User: What is the target, and where does the binder sit on it?

Target sequence: MTDHLDHLAIKANIQSVTLASEGNKDAWLALYADDAILQDPVGKSPLEESGNGHAGKPAIEAFWDTVIGPSNIQIHVKKRIPSGDRHCAVLQTAINDMGNGKTTEVDMIATYEVDDNGLIKRMSAYWCFDDLMKQMF

Starting binder, a 72-residue miniprotein: MRRFTVLGVDSFEWDGRTFYAFLIRDEETGERTLLVAEELPGNRYRLRIYRNWRHVIRLFRRYLPNLARYVQ

Modelled complex:
């Protein structure tokens, strides 16, 4: 069983989920190109009202500080599918302990597009904020 | 009686449900906690306690604009 470990977009996903779970902000941010776009979730949401995503490293850093850094997030990847040389889609679950003795589990499809050097140009995570609300409240 | 201070309060509605959120501080320890009270029929309330209050407030800041002032 191979997960296409030499594929640049697959490597980017592996590194992204690993570094997020380790709380390694600097290494995680270094995965992104300077002009990258992070959509998490894709579309308008309480986390990003415009629906256009977090564009550029300062905005992506702010997303880390809001969502990833304060949490003890674990990300379980169920399937990785490479497409072309620079893209992949993954089925994954974000698991968080929100401080009330229970964990949240948010299923998502995430897509990655990388440049020729393997830096992320666009990451797009498809998940439903209301599903998180239902688990929290 | 143990003393605590309510630092701030928000209310919000979601999915037809009404919630009141309180950031409280234990005056003896200085520890902060987020309390969320859901209004139920019959003047009843369901309370939930979130010790990871900064993360919860940041993540749900659109519902908690007053409490968001206590997080960077």
């Amino acid at each position: 069983m191979t997960d296409h470990l030499d594929h640049l977009a697959i490597k980017a996903n592996i590194q992204s989920v690993t570094l997020a779970s380790e709380g390694n902000k600097d290494a995680w941010l270094a995965l992104y190109a300077d002009d990258a776009i992070l959509q998490d979730p894709v579309g308008k949401s309480p986390l990003e009202e415009s629906g256009n995503g977090h564009a550029g490293k300062p905005a992506i850093e702010a997303f880390w500080d809001t969502v990833i850094g304060p949490s003890n997030i674990q990300i379980h990847v169920k399937k990785r599918i490479p497409s072309g040389d620079r893209h992949c889609a993954v089925l994954q679950t974000a698991i968080n302990d929100m401080g009330n003795g229970k964990t949240t589990e948010v299923d998502m499809i995430a897509t990655y597009e990388v440049d020729d050097n393997g830096l992320i140009k666009r990451m797009s995570a498809y998940w439903c904020f209301d599903d998180l609300m239902k688990q929290m409240f | 009686m143990r003393r605590f201070t309510v630092l701030g309060v928000d209310s919000f509605e979601w999915d037809g449900r009404t919630f009141y959120a309180f950031l409280i501080r234990d005056e003896e320890t200085g520890e902060r906690t987020l309390l969320v009270a859901e209004e139920l029929p019959g003047n009843r309330y369901r309370l939930r306690i979130y010790r990871n209050w900064r993360h919860v407030i940041r993540l749900f800041r659109r519902y908690l604009p007053n409490l968001a002032r206590y997080v960077q």

Advisor: The target is steroid Delta-isomerase from Pseudomonadota. Its site combines helical residues, including Val67, Pro70 and much of Phe129 to Met136, with the terminal Phe137 and loops around Pro46 and Met98. Every structure and every shift in binding here comes from computation, not measurement. Each step makes substitutions in the best design so far, called the parent.

User: For binding to the target, is the F12Y/F60M variant an upgrade or a downgrade?

Advisor: A large predicted downgrade. In the parent, binder Phe12 reaches from the first strand to target Phe137, while Phe60, on the binder's helix, nestles among target Phe129, Leu132, Met133, Met136 and Phe137. The variant has no reliable docked position. That greasy patch may suit a rigid ring better than flexible methionine, though the added hydroxyl at position 12 could also be responsible.

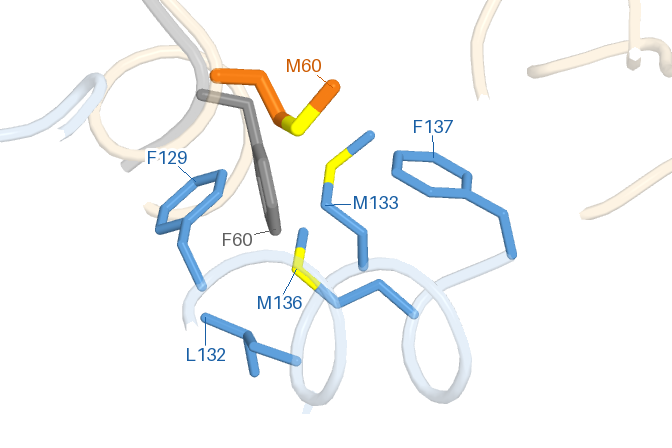
F60M, with the old side chain in gray, the new in orange, and target Phe129, Leu132, Met133, Met136 and Phe137 in blue. Throughout, dashed lines are the polar contacts of just the one model drawn; a bond that most other predictions lack is treated as absent in the text.

User: Evaluate how F12M/R62E affects this binder compared with the parent.

Advisor: It probably underperforms the parent by a wide margin. Arg62, on the binder's helix, touches target Pro46 and forms a salt bridge with Glu49. Glutamate could turn that attraction into repulsion, while F12M removes a ring beside target Phe137. Both are inferences, since the variant's placement is uncertain.

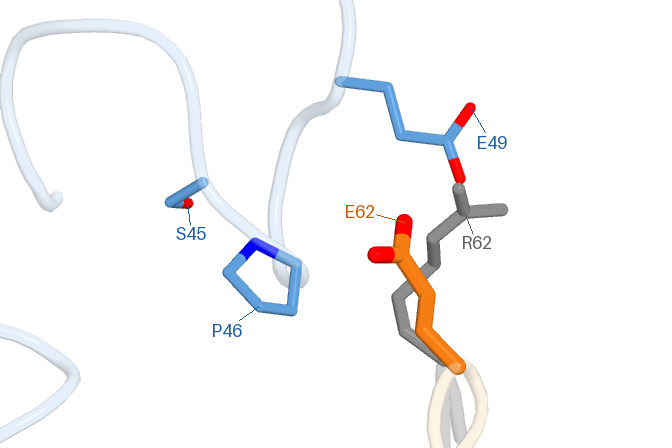
R62E beside target Ser45, Pro46 and Glu49.

User: Any binding benefit from N52R/R62K?

Advisor: No predicted benefit and no harm, so the parent stays. Binder Asn52, in a loop, only grazes the target. Arginine there hydrogen-bonds to the backbone of target Pro70 and Asp97, contacts Asn72, Met98 and Gly99, and pairs its own backbone with that of Met98. Binder Lys62 still touches target Pro46 but lacks the salt bridge, so gains and losses may cancel.

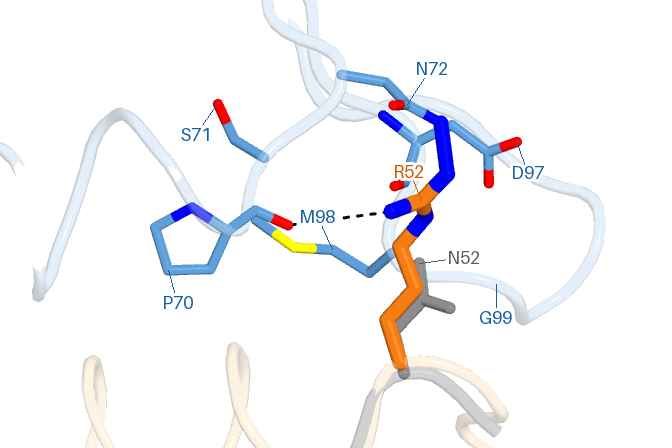
N52R with target Pro70 to Asn72 and Asp97 to Gly99.

User: How does H55Y/F60V alter the way the binder recognises the target?

Advisor: Predicted recognition worsens sharply. In the parent's helix, His55 lies against target Val67, Pro70, Ser71 and Met98, and binder Phe60 covers the hydrophobic patch. No dependable complex emerges for the variant. Tyrosine may crowd the first spot, and valine may be too short to fill the second.

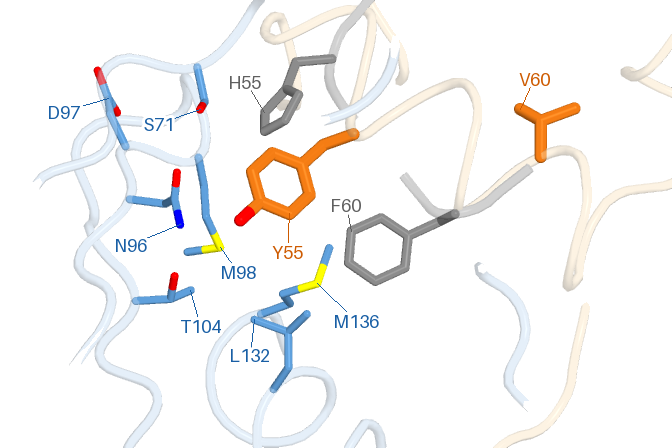
H55Y/F60V near target Ser71, Met98, Leu132 and Met136.

User: With F12R/Y50H, would you call the result a stronger or weaker binder?

Advisor: Much weaker, by prediction. Tyr50, on the binder's fourth strand, rests against target Asn100, Met136 and Phe137 and hydrogen-bonds to the Met136 backbone. The shorter histidine may not reach that partner, and arginine at position 12 would bring charge to a nonpolar contact. The variant cannot be placed well enough to check either idea.

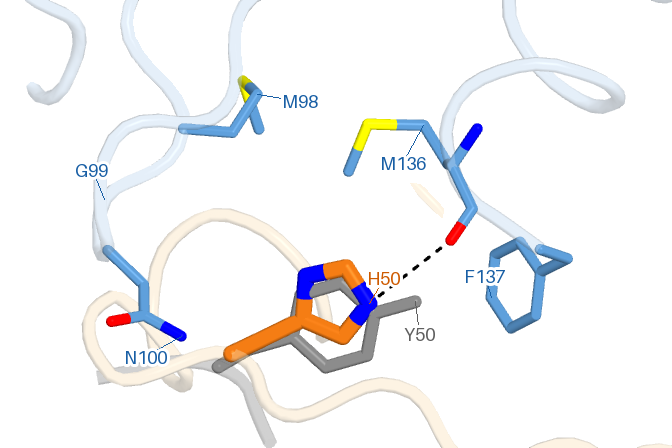
Y50H among target Met98, Gly99, Asn100, Met136 and Phe137.

User: Is D10S/I49L an upgrade or a downgrade?

Advisor: A predicted upgrade, and it becomes the parent. Binder position 10, on the first strand, has no lasting target contact as aspartate or serine. Position 49, on the fourth, only brushes target Gly99 and Asn100 before and after. The contacts do not explain the gain, although an effect on the binder's own sheet is possible.

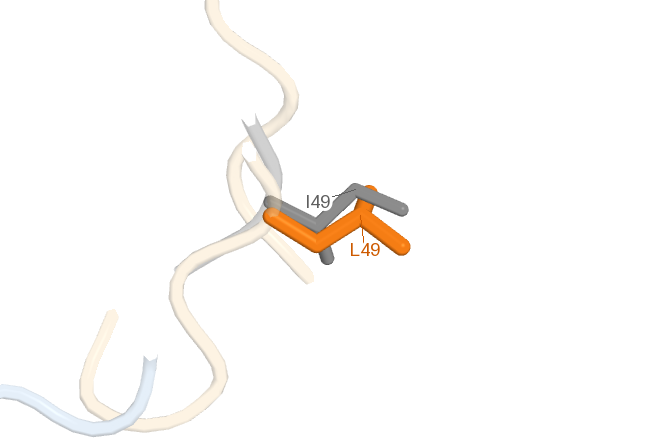
I49L, with no target residue near enough to draw.

User: How does F12V/R62D compare with this parent?

Advisor: It probably falls far short. Valine removes the binder ring that meets target Phe137, and aspartate puts a short acidic group where arginine reaches target Pro46 and Glu49. No trustworthy bound arrangement results. As with R62E, charge repulsion is plausible, but both acidic variants also replace binder Phe12, so the causes cannot be separated.

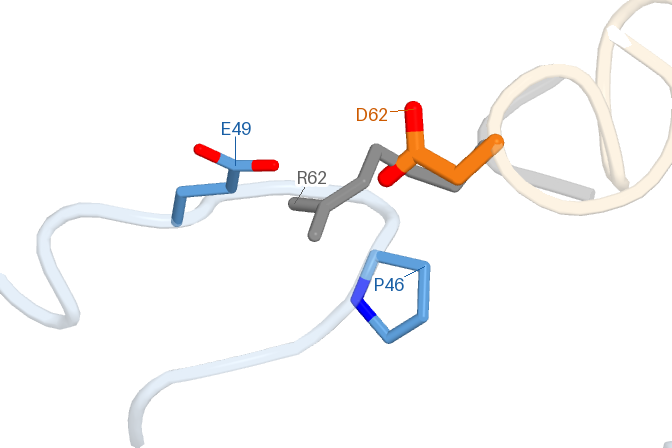
R62D with target Pro46 and Glu49.

User: Does binding gain anything from Y50I/Y63L?

Advisor: Nothing; the pair is a major predicted liability. Binder Ile50 only skims the surface that tyrosine covers and loses the hydrogen bond to target Met136. On the binder's helix, Tyr63 touches target Pro46 and Met133, whereas leucine keeps only Met133. Binder His55 also loses a hydrogen bond it makes in the parent to the backbone of target Val67. Hydrophobicity seems a poor substitute for tyrosine's reach and hydroxyl.

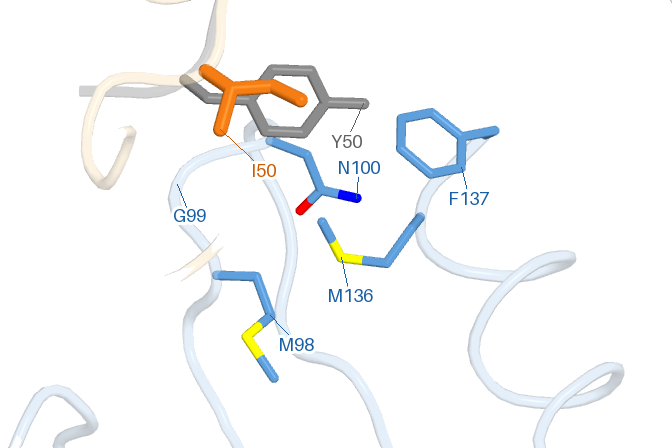
Y50I alongside target Met98 to Asn100, Met136 and Phe137.

User: What does R48Y/Y50Q do to recognition of the target?

Advisor: Modelled recognition becomes far worse. On the binder's fourth strand, Tyr48 preserves arginine's hydrogen bond to the backbone of target Phe137 and also leans on that residue. Binder Gln50, however, gives up tyrosine's close fit and its bond to target Met136. Elsewhere, binder Phe60 parts from target Phe137, and binder His55 loses its hydrogen bond. Position 50 looks the likelier cause, though it is not changed alone.

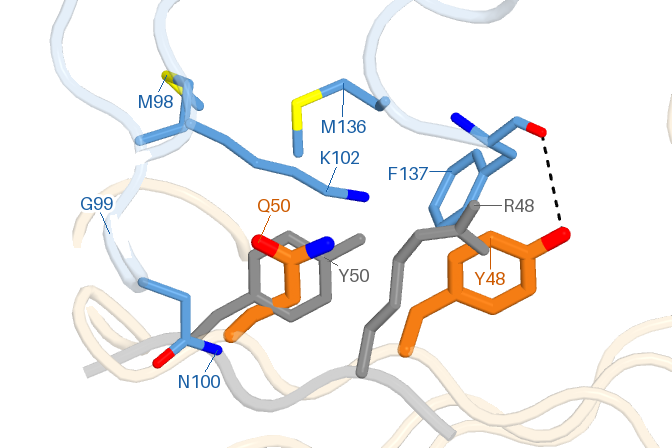
R48Y/Y50Q near target Asn100, Lys102, Met136 and Phe137.

User: Would Y50Q/F60Y make a stronger or weaker binder?

Advisor: A far weaker one is expected. Glutamine again removes the binder ring lying against target Asn100, Met136 and Phe137. Tyrosine at position 60 keeps its ring but would bring a hydroxyl into the target's hydrophobic patch, where burial without a partner could be costly. With no credible docking for the variant, its new contacts are unknown.

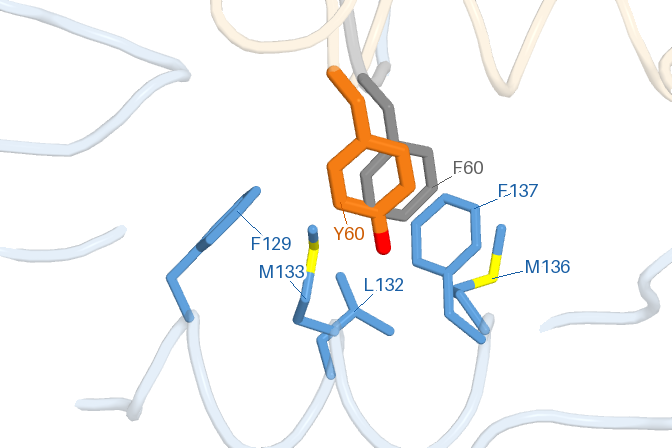
F60Y with target Phe129, Leu132, Met133, Met136 and Phe137.

User: Would you rate W14F/Y63W an upgrade or a downgrade?

Advisor: A computed downgrade. On the binder's first strand, Phe14 retains tryptophan's contacts with target Asp130, Met133 and Lys134 but has no ring NH to hydrogen-bond to Asp130. Binder Trp63 adds target Phe129 to the existing Pro46 and Met133 contacts. Meanwhile binder His55 loses its hydrogen bond, and binder Arg48 sits near the like-charged target Lys102. The polar losses may outweigh the extra packing.

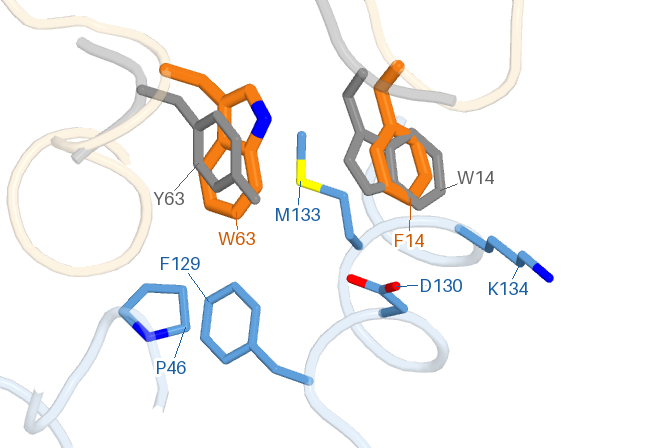
W14F/Y63W beside target Pro46, Phe129, Asp130, Met133 and Lys134.

User: Evaluate H55A/L59I against the parent.

Advisor: It probably outperforms the parent, and both helix substitutions carry forward. Alanine keeps only target Pro70, giving up histidine's contacts with Ser71 and Met98 and its bond to Val67. Binder position 59 shifts from target Leu47 to Val67. Nearby, binder Asn52 gains a backbone-to-backbone hydrogen bond with target Met98, binder Val56 meets that same methionine, and binder Arg58 bonds to the backbone of target Asp65. The more compact side chains may let the helix and loop settle more snugly.

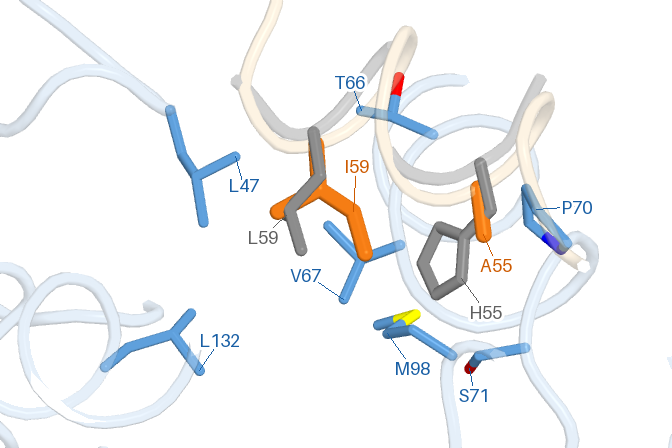
H55A/L59I among target Leu47, Val67, Pro70, Ser71 and Met98.

User: Is there any binding benefit in I59H/Y63I?

Advisor: None; it is predicted to be a severe liability. In the parent, Ile59 meets target Val67, and binder Tyr63 spans target Pro46 and Met133. The variant finds no convincing position. Histidine may be too polar for its hydrophobic surroundings, and isoleucine may be too short to replace the tyrosine ring.

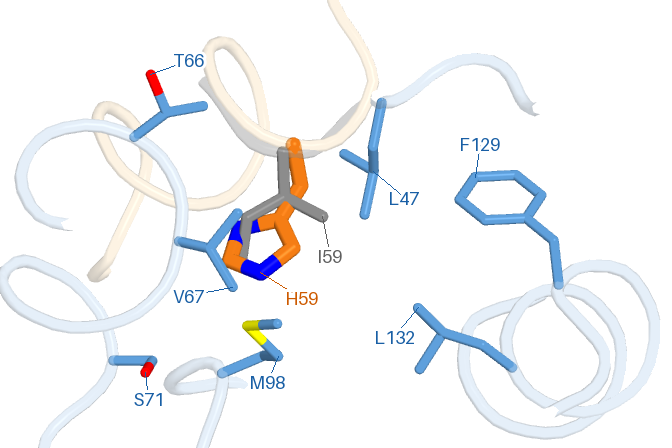
I59H near target Leu47, Val67, Phe129 and Leu132.

User: How does recognition respond to A55E/I59F?

Advisor: It deteriorates greatly in the prediction. Binder Glu55 still touches target Pro70, and binder Phe59 reaches target Leu47, Phe129 and Leu132 as well as Val67. But the binder's loop loosens: its Arg51 loses packing against target Gly99, and its Asn52 loses hydrogen bonds to target Pro70 and Met98. Extra bulk on the helix may prop the loop away, so a well-surrounded side chain need not mean a better interface.

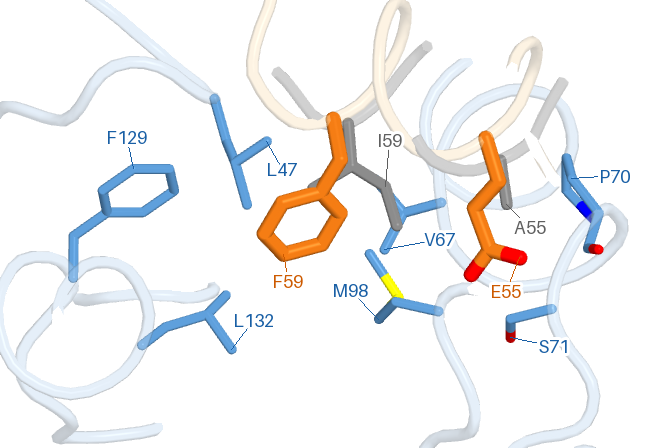
A55E/I59F with target Leu47, Val67, Pro70, Phe129 and Leu132.

User: If V9E/R54E is made, is the binder stronger or weaker?

Advisor: Stronger, as modelled, so this becomes the parent. Neither binder position 9, on the first strand, nor 54, on the helix, holds a persistent target contact before or after. Binder Ile59 gains contact with target Phe129, while binder Arg58 loses its bond to target Asp65. These shifts do not clearly explain the result. Reducing the arginine-rich binder's positive charge might help indirectly.

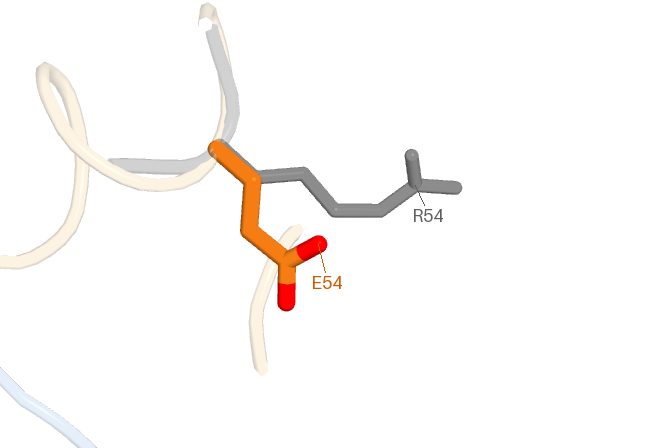
R54E, with no target residue within drawing range.

User: Does N52D/A55G count as an upgrade or a downgrade?

Advisor: A predicted downgrade. Binder Asp52 still touches target Met98 but loses asparagine's hydrogen bonds to the Pro70 and Met98 backbones. Binder Gly55 scarcely reaches target Pro70, and binder Arg51 loses its backbone bond to target Met98 and its packing against Gly99. Aspartate lacks asparagine's side-chain donor, and glycine removes a methyl group and tends to loosen helices, so either could contribute.

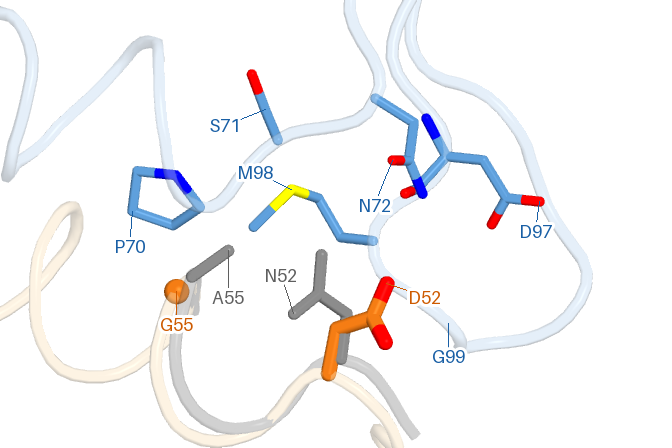
N52D/A55G beside target Pro70 to Asn72 and Asp97 to Gly99.

User: Which design is best overall?

Advisor: The one carrying V9E/D10S/I49L/R54E/H55A/L59I. It is predicted to bind far better than the starting design, with a confidently modelled interface.

Its sequence: MRRFTVLGESSFEWDGRTFYAFLIRDEETGERTLLVAEELPGNRYRLRLYRNWEAVIRIFRRYLPNLARYVQ

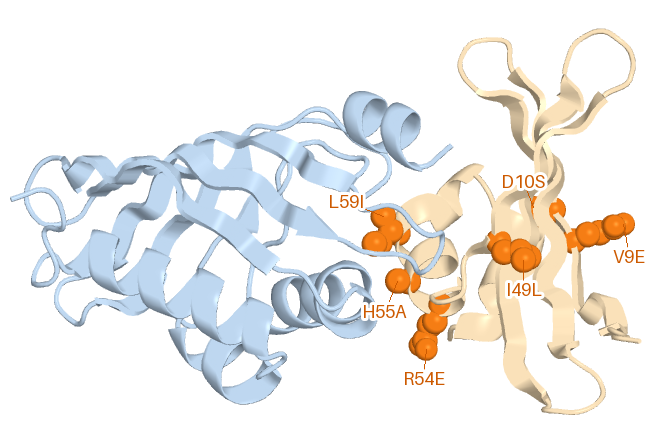
The whole final complex, with the target in pale blue, the binder in pale orange, and side chains that differ from the start as orange spheres.

User: What does this target want from a binder?

Advisor: The predictions favor a largely aromatic cradle for the target's Phe129 to Phe137 stretch, although paired substitutions make each position's role an inference. On the binder, that means Phe60 on the hydrophobic patch, Phe12 joining Phe19 and Val36 around the target's terminal ring, and Tyr63 against target Met133. Binder Tyr50 and Trp14 combine rings with hydrogen bonds, to target Met136 and Asp130 respectively, while binder Arg17 and Arg48 bond to the backbone of target Phe137.

Along the binder's helix, they favor small alanine at 55, compact hydrophobic isoleucine at 59, and a positive residue at 62 facing target Glu49. In the loop, they favor a hydrogen-bond donor at 52 and backbone pairing with target Met98 and Gly99. They disfavor designs that strip out the interface rings, add hydroxyls at 12 or 60, put acids at 52 or 62, or enlarge 55 and 59 at the expense of the loop's hydrogen bonds.